The target is the translationally-controlled tumor protein homolog from Dikarya.

Target sequence: MKLYKDILTGDDVFTDANPIQLVDDIAYEVDCAMITIGSVNVDTGANASAEEAEEGVDDQAVQVNNVVDSCKLQPTNFDKKSYLTYLKGYMKAVKKELESTNPGRVEGFEKGAAAFAKKIVNNFKNYEFYTTESMNPDGIVLLLNYREDGVTPFFTVWKDGLKEEKL

Starting nanobody, numbered sequentially along the chain: QVQLQESGGGLVQAGGSLRLSCVASGRTYDIIRSVWFRQAPGKERKFVAAIRRGGTTYAESVKGRFTISRDNAKNTVHLQMNSLKPEDTAVYYCHSTTRFSSVSYWGKGTQVTVSS

A model of the two together, with the target as the first chain:
């Protein structure tokens, strides 16, 4: 299992336990699942009690995003101007890391990032924004949207802002 | 923590209109996304329309006929359904997502029947 971490903060972002698709050689799209929470009790000796407890709770199931829950992602707010200001600083920080670790990638990153930023701006109203657990203002920001089915959440995450750790 | 109640369903002739309402109660100030889904008998639940900060989104089958809107003062989301067709017959469900912990809630549904 691979854990993807923010290269700037070391915080967890997502794992490959979720479906991952690379887009435009610049960003991952990570499909999330809504998981049920609010189980009344966890039985110490039997596995069946959680299903029975859920049946007895209420008619309106409570669900959470599995990536948000597992990586303790934190919601945040942006308007278009504040996001572009953040992104300018973020892209400089990632480029600086690439110049040290993978200088051959720098040109592809710069071109891809410019094109992807335009895509984000053109769809800005469709995104909700998350930080990693530490909420570092200079760290990676994840963009949440929904697939055409209206129920499947997915995160868009900058590829070059991530480092992989084998678990 | 959040409870959703739909209303406004009923029987209507093809070409007619209905206005659905979804009233939210509880910790409603955290709601960031509200969605209408529908489920026809024997079929899977399908997306109809969503409203969130900065915009609305519609399924292709309802675009131009349905309008989603929000009344923040009443914590209510509406679905105005115009030019109704028999294929719009379904149970319509309200769904809301809160900002903190990305938690979501479902309503119990309201029946819409469009007669030919």
């Amino acid at each position: 299992m691979k854990l993807y971490k923010d290269i700037l903060t070391g915080d967890d972002v997502f794992t490959d336990a979720n479906p991952i698709q690379l887009v435009d050689d610049i960003a991952y799209e990570v499909d999330c699942a809504m998981i049920t929470i609010g189980s009344v009790n966890v039985d110490t000796g039997a596995n069946a009690s959680a299903e029975e407890a859920e049946e007895g709770v209420d008619d309106q199931a409570v669900q959470v995003n599995n990536v948000v829950d597992s990586c303790k992602l934190q919601p945040t707010n942006f308007d278009k101007k504040s996001y572009l200001t953040y992104l300018k600083g973020y892209m400089k920080a990632v480029k600086k890391e690439l110049e040290s670790t993978n200088p051959g990638r720098v040109e592809g990153f710069e071109k891809g990032a410019a094109a992807f930023a335009k895509k984000i701006v053109n769809n800005f109203k469709n995104y909700e924004f998350y930080t990693t657990e530490s909420m570092n203002p200079d760290g990676i920001v994840l963009l949440l949207n929904y697939r055409e089915d209206g129920v499947t959440p997915f995160f868009t995450v900058w590829k070059d802002g991530l480092k992989e750790e084998k678990l | 923590q959040v409870q959703l109640q739909e209303s406004g369903g009923g029987l209507v002739q093809a070409g007619g209109s209905l206005r659905l309402s979804c009233v939210a109660s509880g910790r409603t100030y955290d709601i960031i996304r509200s969605v209408w889904f529908r489920q026809a008998p024997g079929k899977e639940r399908k997306f109809v329309a969503a409203i969130r900060r900065g915009g609305t989104t519609y399924a292709e089958s309802v675009k131009g006929r349905f309008t989603i809107s929000r009344d923040n003062a009443k914590n209510t989301v509406h679905l105005q359904m115009n030019s109704l067709k028999p294929e719009d017959t379904a149970v319509y469900y309200c769904h809301s997502t809160t900002r903190f912990s990305s938690v979501s809630y479902w309503g119990k549904g309201t029946q819409v029947t469009v007669s030919s």

Every structure here, and every gain, loss or neutral effect, is a computed estimate rather than a measurement.

## Design 1: G55Y/T97V

The binder's Gly55, in CDR2, becomes tyrosine, and Thr97, in CDR3, becomes valine. The parent sequence has no reliably modelled placement on the target, so neither has known contacts. G55Y/T97V is predicted to render the binder less potent. The placement stays uncertain, and the two edits' effects cannot be separated.

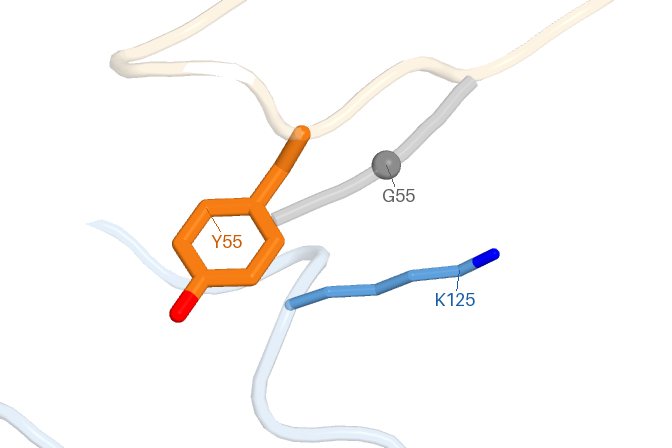
G55Y near target Lys125, with the old side chain gray, the new one orange and target residues blue. Only one of the repeated predictions is pictured each time, with dashes for its possible hydrogen bonds; the text counts only contacts that most of the models share.

## Design 2: R33L

Leucine replaces the binder's Arg33, a CDR1 residue with no established partner. The predicted effect is unfavorable for binding. A positive charge gives way to a hydrophobic branch, but without a dependable pose, no contact explains the loss.

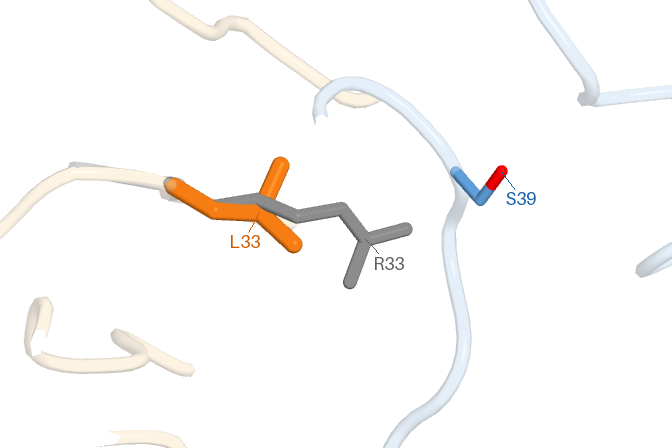
R33L near target Ser39, with the old binder laid onto the new pose.

## Design 3: R53K

The binder's Arg53, in CDR2 and also without assignable contacts, becomes lysine. With R53K, predicted binding stays about level. Both side chains are long and positive, which may explain the tie. The pose remains unresolved, and the parent sequence keeps arginine.

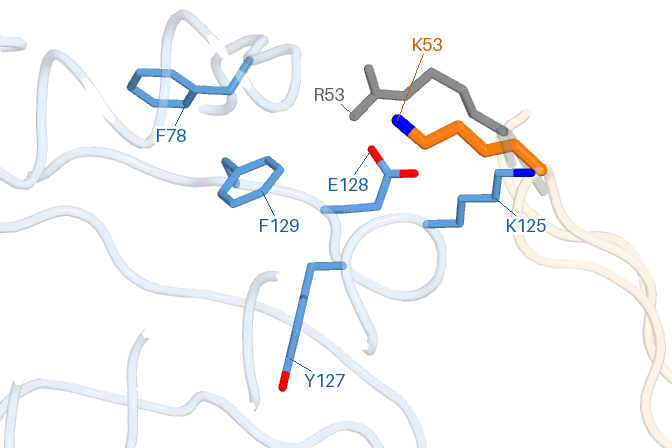
R53K with target Phe78, Lys125, Tyr127, Glu128 and Phe129.

## Design 4: S102T

Threonine adds a methyl group to the binder's Ser102, in CDR3, whose partners are unknown. The prediction suggests poorer binding. Branching next to the backbone could constrain the loop, though the model is too uncertain to show this.

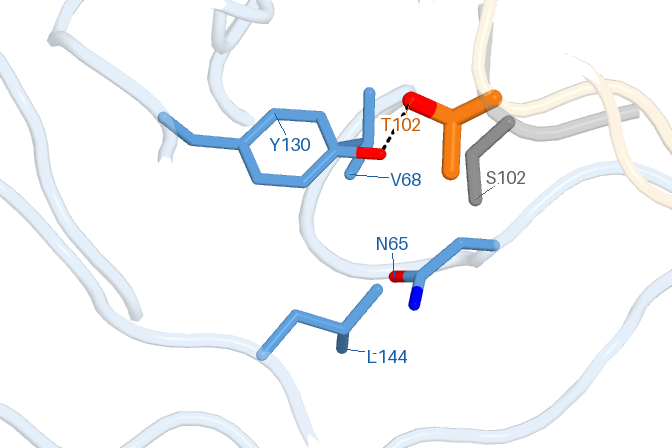
S102T with target Asn65, Val68, Tyr130 and Leu144.

## Design 5: I32Y

The binder's Ile32, in CDR1, has no defined contacts and becomes a larger, aromatic tyrosine. For this variant, computed binding deteriorates. No trustworthy interface emerges, so the cause is unclear.

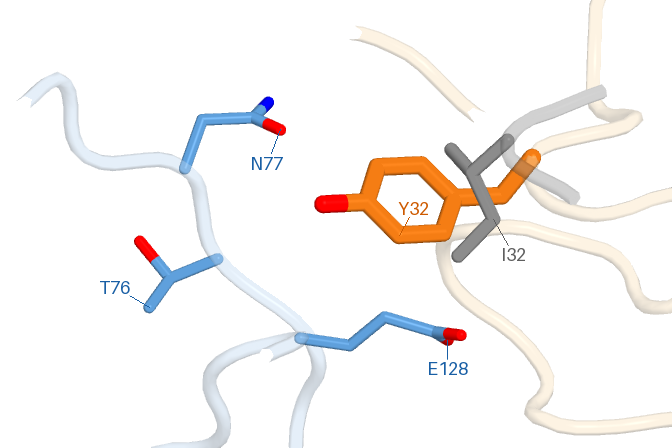
I32Y with target Thr76, Asn77 and Glu128.

## Design 6: S104H

Histidine puts a ring in place of the small hydroxyl-bearing side chain of the binder's Ser104, another CDR3 residue without known partners. The predicted binding call is a loss. Bulk may be unwelcome here, but the docking remains too uncertain to say.

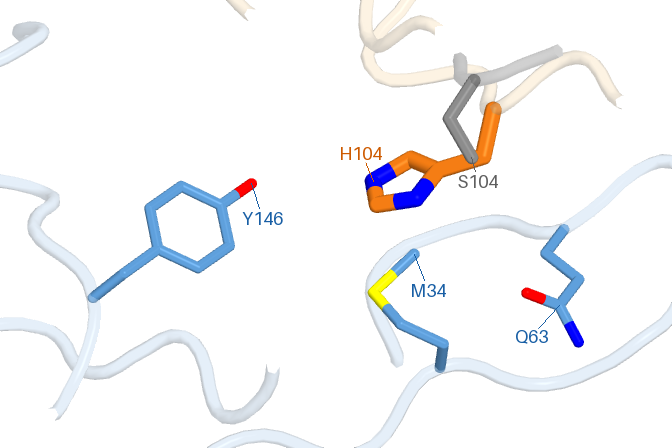
S104H with target Met34, Gln63 and Tyr146.

## Design 7: S104T/Y105F

In the binder's CDR3, Ser104 gains a methyl group and Tyr105 loses its hydroxyl; neither has established contacts. The pair is expected to make the binder less potent. The complex is still poorly defined, and either edit could be responsible.

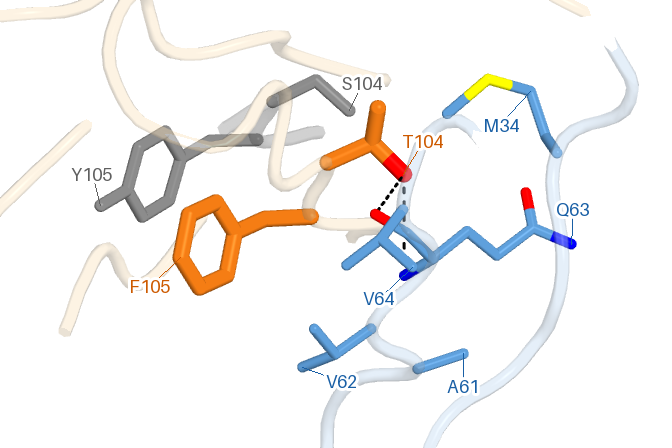
S104T/Y105F with target Met34, Ala61, Val62, Gln63 and Val64.

## Design 8: R99I

The binder's Arg99, in CDR3 and with no reliable contacts, becomes isoleucine. The computed effect on binding is unfavorable. Isoleucine lacks arginine's reach and hydrogen-bond donors, but there is no settled pose against which to test that explanation.

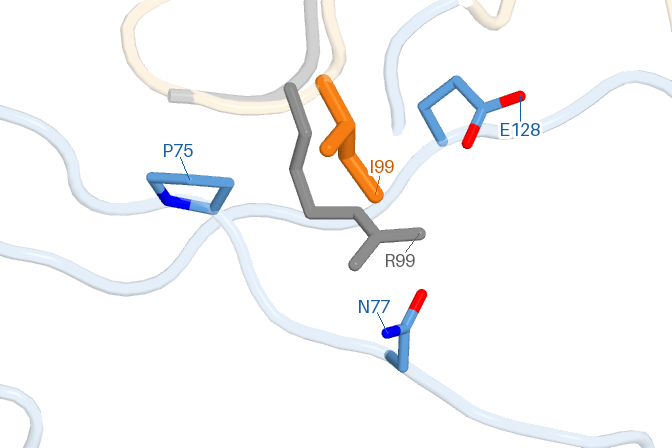
R99I with target Pro75, Asn77 and Glu128.

## Design 9: S102M

The binder's Ser102, still without defined partners, becomes methionine. Predicted binding goes up sharply, and S102M enters the parent sequence.

A credible pose now appears. Met102 nestles against target Asn65, Val68, Tyr130 and Leu144, and its backbone hydrogen-bonds to that of Asn65. A long, flexible, nonpolar side chain probably fills this largely hydrophobic patch and anchors CDR3, whereas serine and threonine are too short and polar.

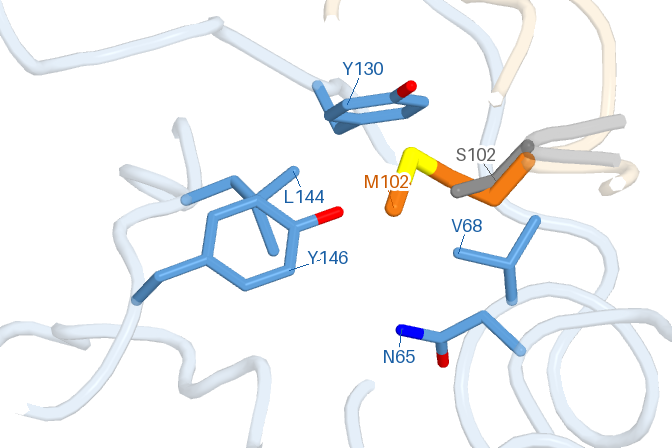
S102M with target Asn65, Val68, Tyr130, Leu144 and Tyr146.

## Design 10: M102P

Proline replaces the binder's Met102, which touches target Asn65, Val68, Tyr130 and Leu144 and pairs with the Asn65 backbone. Modelling suggests far poorer binding, and the defined pose disappears. Proline has no backbone NH, restricts the chain's shape and lacks methionine's reach, so it plausibly undermines both pairing and packing.

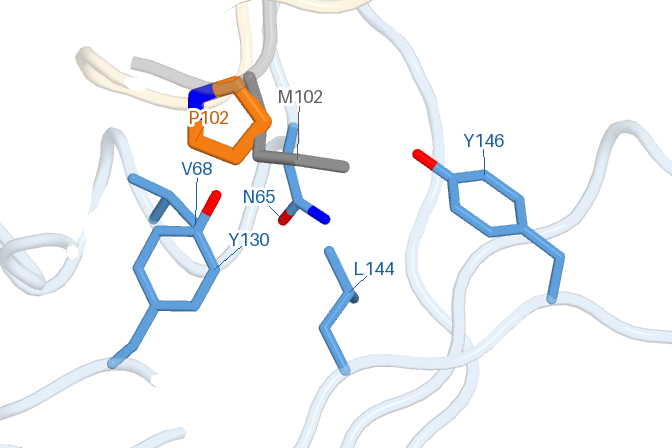
M102P with target Asn65, Val68, Tyr130, Leu144 and Tyr146.

## Design 11: S104R

The binder's Ser104, whose backbone hydrogen-bonds to that of target Gln63, becomes arginine. For this variant, predicted binding deteriorates severely. The binder no longer docks convincingly. A large charged side chain may not fit where the two backbones meet, consistent with the earlier histidine result.

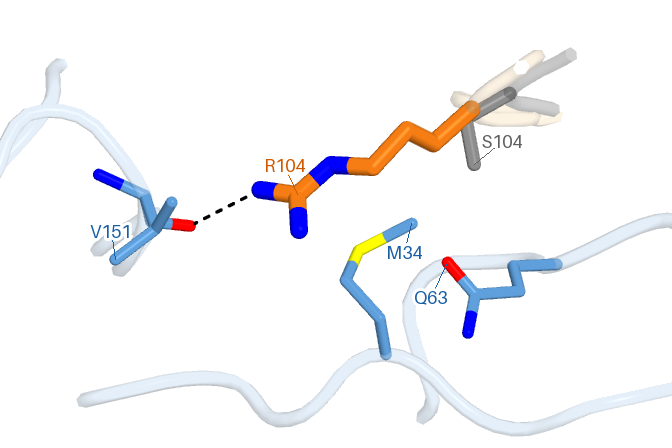
S104R with target Met34, Gln63 and Val151.

## Design 12: R99N

Asparagine replaces the binder's Arg99. The arginine rests on target Pro75 and hydrogen-bonds to Asn77 and the Thr76 backbone, while its own backbone bonds to Tyr130. The computed binding call is a large loss, with no dependable pose left. Asparagine is polar, but, like isoleucine, is probably too short to reach along this target loop.

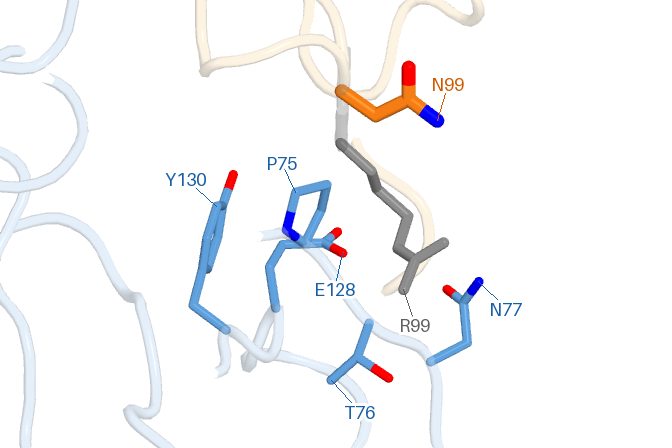
R99N with target Pro75, Thr76, Asn77, Glu128 and Tyr130.

## Design 13: G54E

The binder's Gly54, in CDR2, only grazes target Lys125 and Asn126; here it becomes glutamate. G54E renders the binder less potent in the prediction. Glu54 lies against Lys125, but no salt bridge appears despite their opposite charges. The added contact may not repay the loss of glycine's backbone freedom.

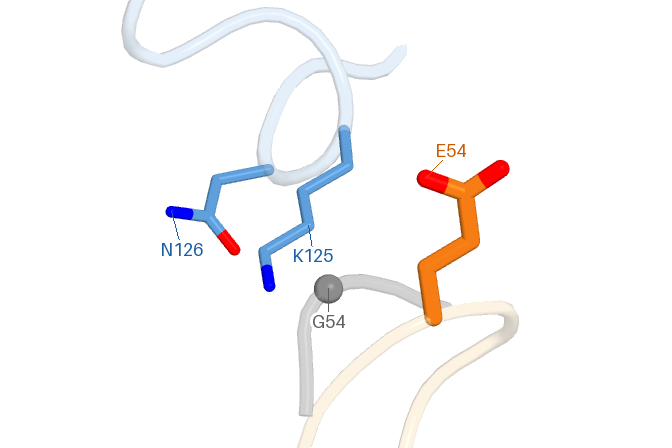
G54E with target Lys125 and Asn126.

## Design 14: G54P

The same binder glycine, lightly brushing target Lys125 and Asn126, becomes proline. The predicted effect is strongly unfavorable, and the placement becomes uncertain. Proline restricts the backbone more than glutamate does and fares worse, which suggests that CDR2 needs a conformation glycine adopts easily.

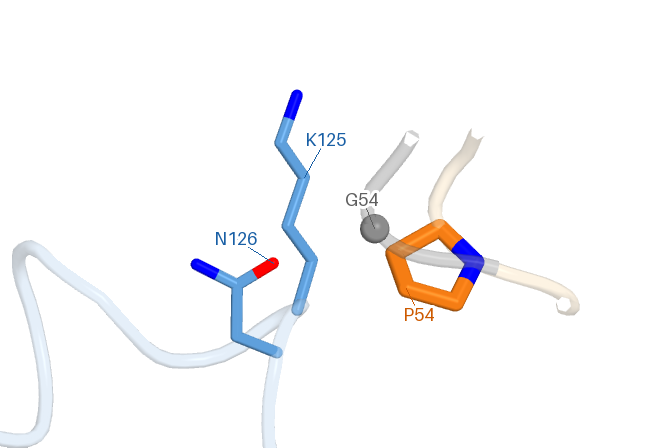
G54P with target Lys125 and Asn126.

## Design 15: I32K/R33V

The binder's Ile32, which leans on target Glu128, becomes lysine. Its neighbor Arg33, which contacts target Tyr146 and hydrogen-bonds to the Gly150 backbone, becomes valine. Predicted binding drops steeply, and no reliable pose survives. Placing lysine beside an acidic residue is not enough in this combination. Lost packing at either position could be the cause.

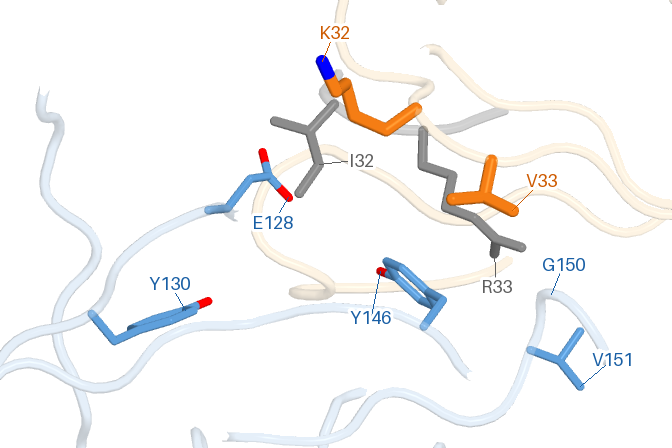
I32K/R33V with target Glu128, Tyr130, Tyr146, Gly150 and Val151.

## Design 16: S104A

Alanine removes the hydroxyl from the binder's Ser104, which pairs backbone to backbone with target Gln63. The calculation suggests much better binding, and S104A joins S102M in the parent sequence.

Ala104 keeps the backbone bond, and the binder's His95 gains a hydrogen bond to Gln63. The hydroxyl therefore looks dispensable. A small nonpolar side chain may let the chains settle together, in keeping with the losses for designs carrying histidine, threonine or arginine here.

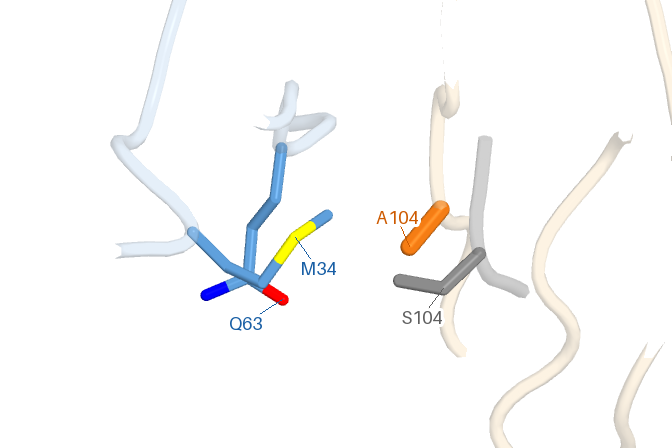
S104A with target Met34 and Gln63.

## Design 17: R33L/S101G

Leucine replaces the binder's Arg33, which touches target Tyr146 and bonds to the Gly150 backbone. Glycine replaces Ser101, which has only glancing contact with target Val64, Asn65 and Val68. For this variant, predicted binding improves, and both edits are carried forward.

Leu33 stays against Tyr146 without the hydrogen bond, and Gly101 remains peripheral. Elsewhere, binder Val35 meets target Val151, Thr57 meets Gly150, and Val103 meets Val64. Binder Phe47 leaves target Gly150, Arg52 stops packing against Asn126, and His95 loses its bond to Gln63.

The interface seems to resettle with more nonpolar contact, but neither edit can take the credit alone. R33L by itself was unfavorable in the starting sequence, so its value may depend on the surrounding edits.

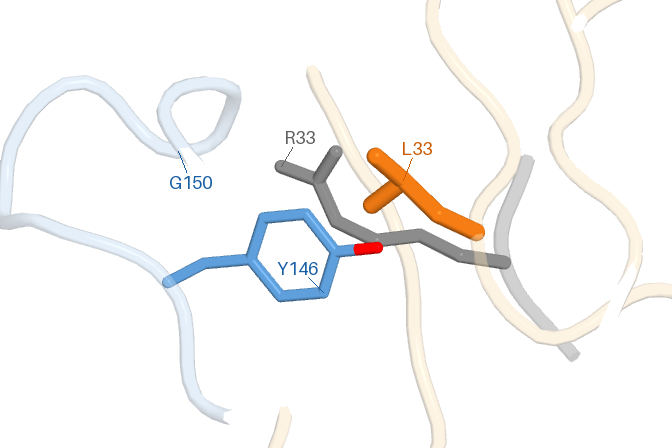
R33L with target Tyr146 and Gly150.

## Design 18: R99Y/Y105W

Tyrosine replaces the binder's Arg99, which in this parent sequence rests on target Pro75 and bonds through its backbone to Tyr130. Tryptophan replaces Tyr105, which has no persistent target contact. The predicted binding call is a large loss.

Tyr99 keeps both interactions, Trp105 reaches target Val62, and binder His95 regains its bond to Gln63, while Val103 loses contact with target Val64. These changes do not readily explain so large a drop. Losing arginine's charge or crowding CDR3 could contribute, but the edits are not separated.

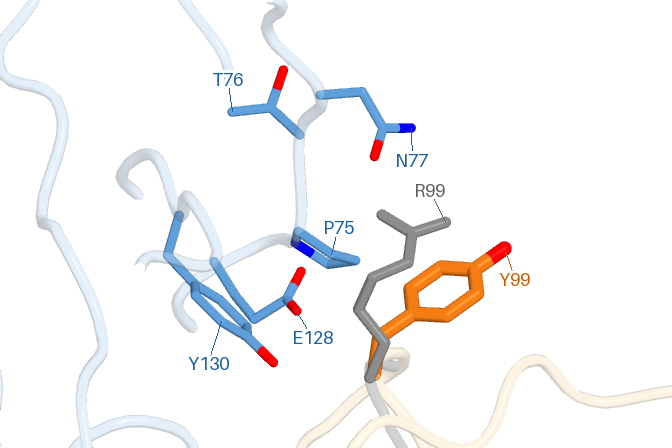
R99Y with target Pro75, Thr76, Asn77, Glu128 and Tyr130.

## What the predictions favor

The best design overall is design 17, carrying R33L/S101G/S102M/S104A. It has a confidently modelled interface and far better predicted binding than the start.

Final sequence: QVQLQESGGGLVQAGGSLRLSCVASGRTYDIILSVWFRQAPGKERKFVAAIRRGGTTYAESVKGRFTISRDNAKNTVHLQMNSLKPEDTAVYYCHSTTRFGMVAYWGKGTQVTVSS

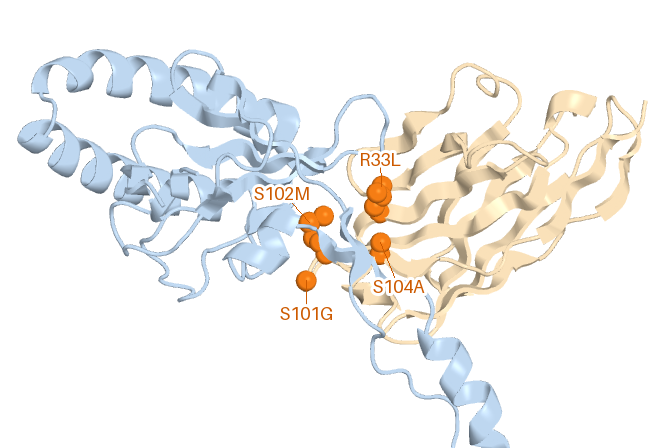
The final complex, with the target pale blue, the binder pale orange and side chains that differ from the start as orange spheres.

The predictions favor a CDR3 whose backbone pairs with the target strand at Gln63 and Asn65. Binder position 102 needs a long, flexible hydrophobic side chain for the patch around target Val68, Tyr130 and Leu144, and position 104 does best with a small alanine. Binder Val103 covers target Val64, and framework Trp106 hydrogen-bonds to Gln63. Arginine is preferred at 99, lying with Phe100 against target Pro75.

CDR1 supplies nonpolar packing, with Ile32 on target Glu128, Leu33 on Tyr146, and Val35 joining framework Phe47 on Val151. CDR2 supplies polar contacts through long, positive side chains. Arg52 hydrogen-bonds to target Asn145 and the Asn126 backbone. Arg53 forms a salt bridge with target Glu128 and bonds to the Lys125 and Tyr127 backbones.

The models argue against proline at binder positions 54 and 102, bulk at 104, and replacing Gly54 or Arg99. They also caution against judging an edit by added contacts alone, since designs can gain a contact and still lose predicted binding.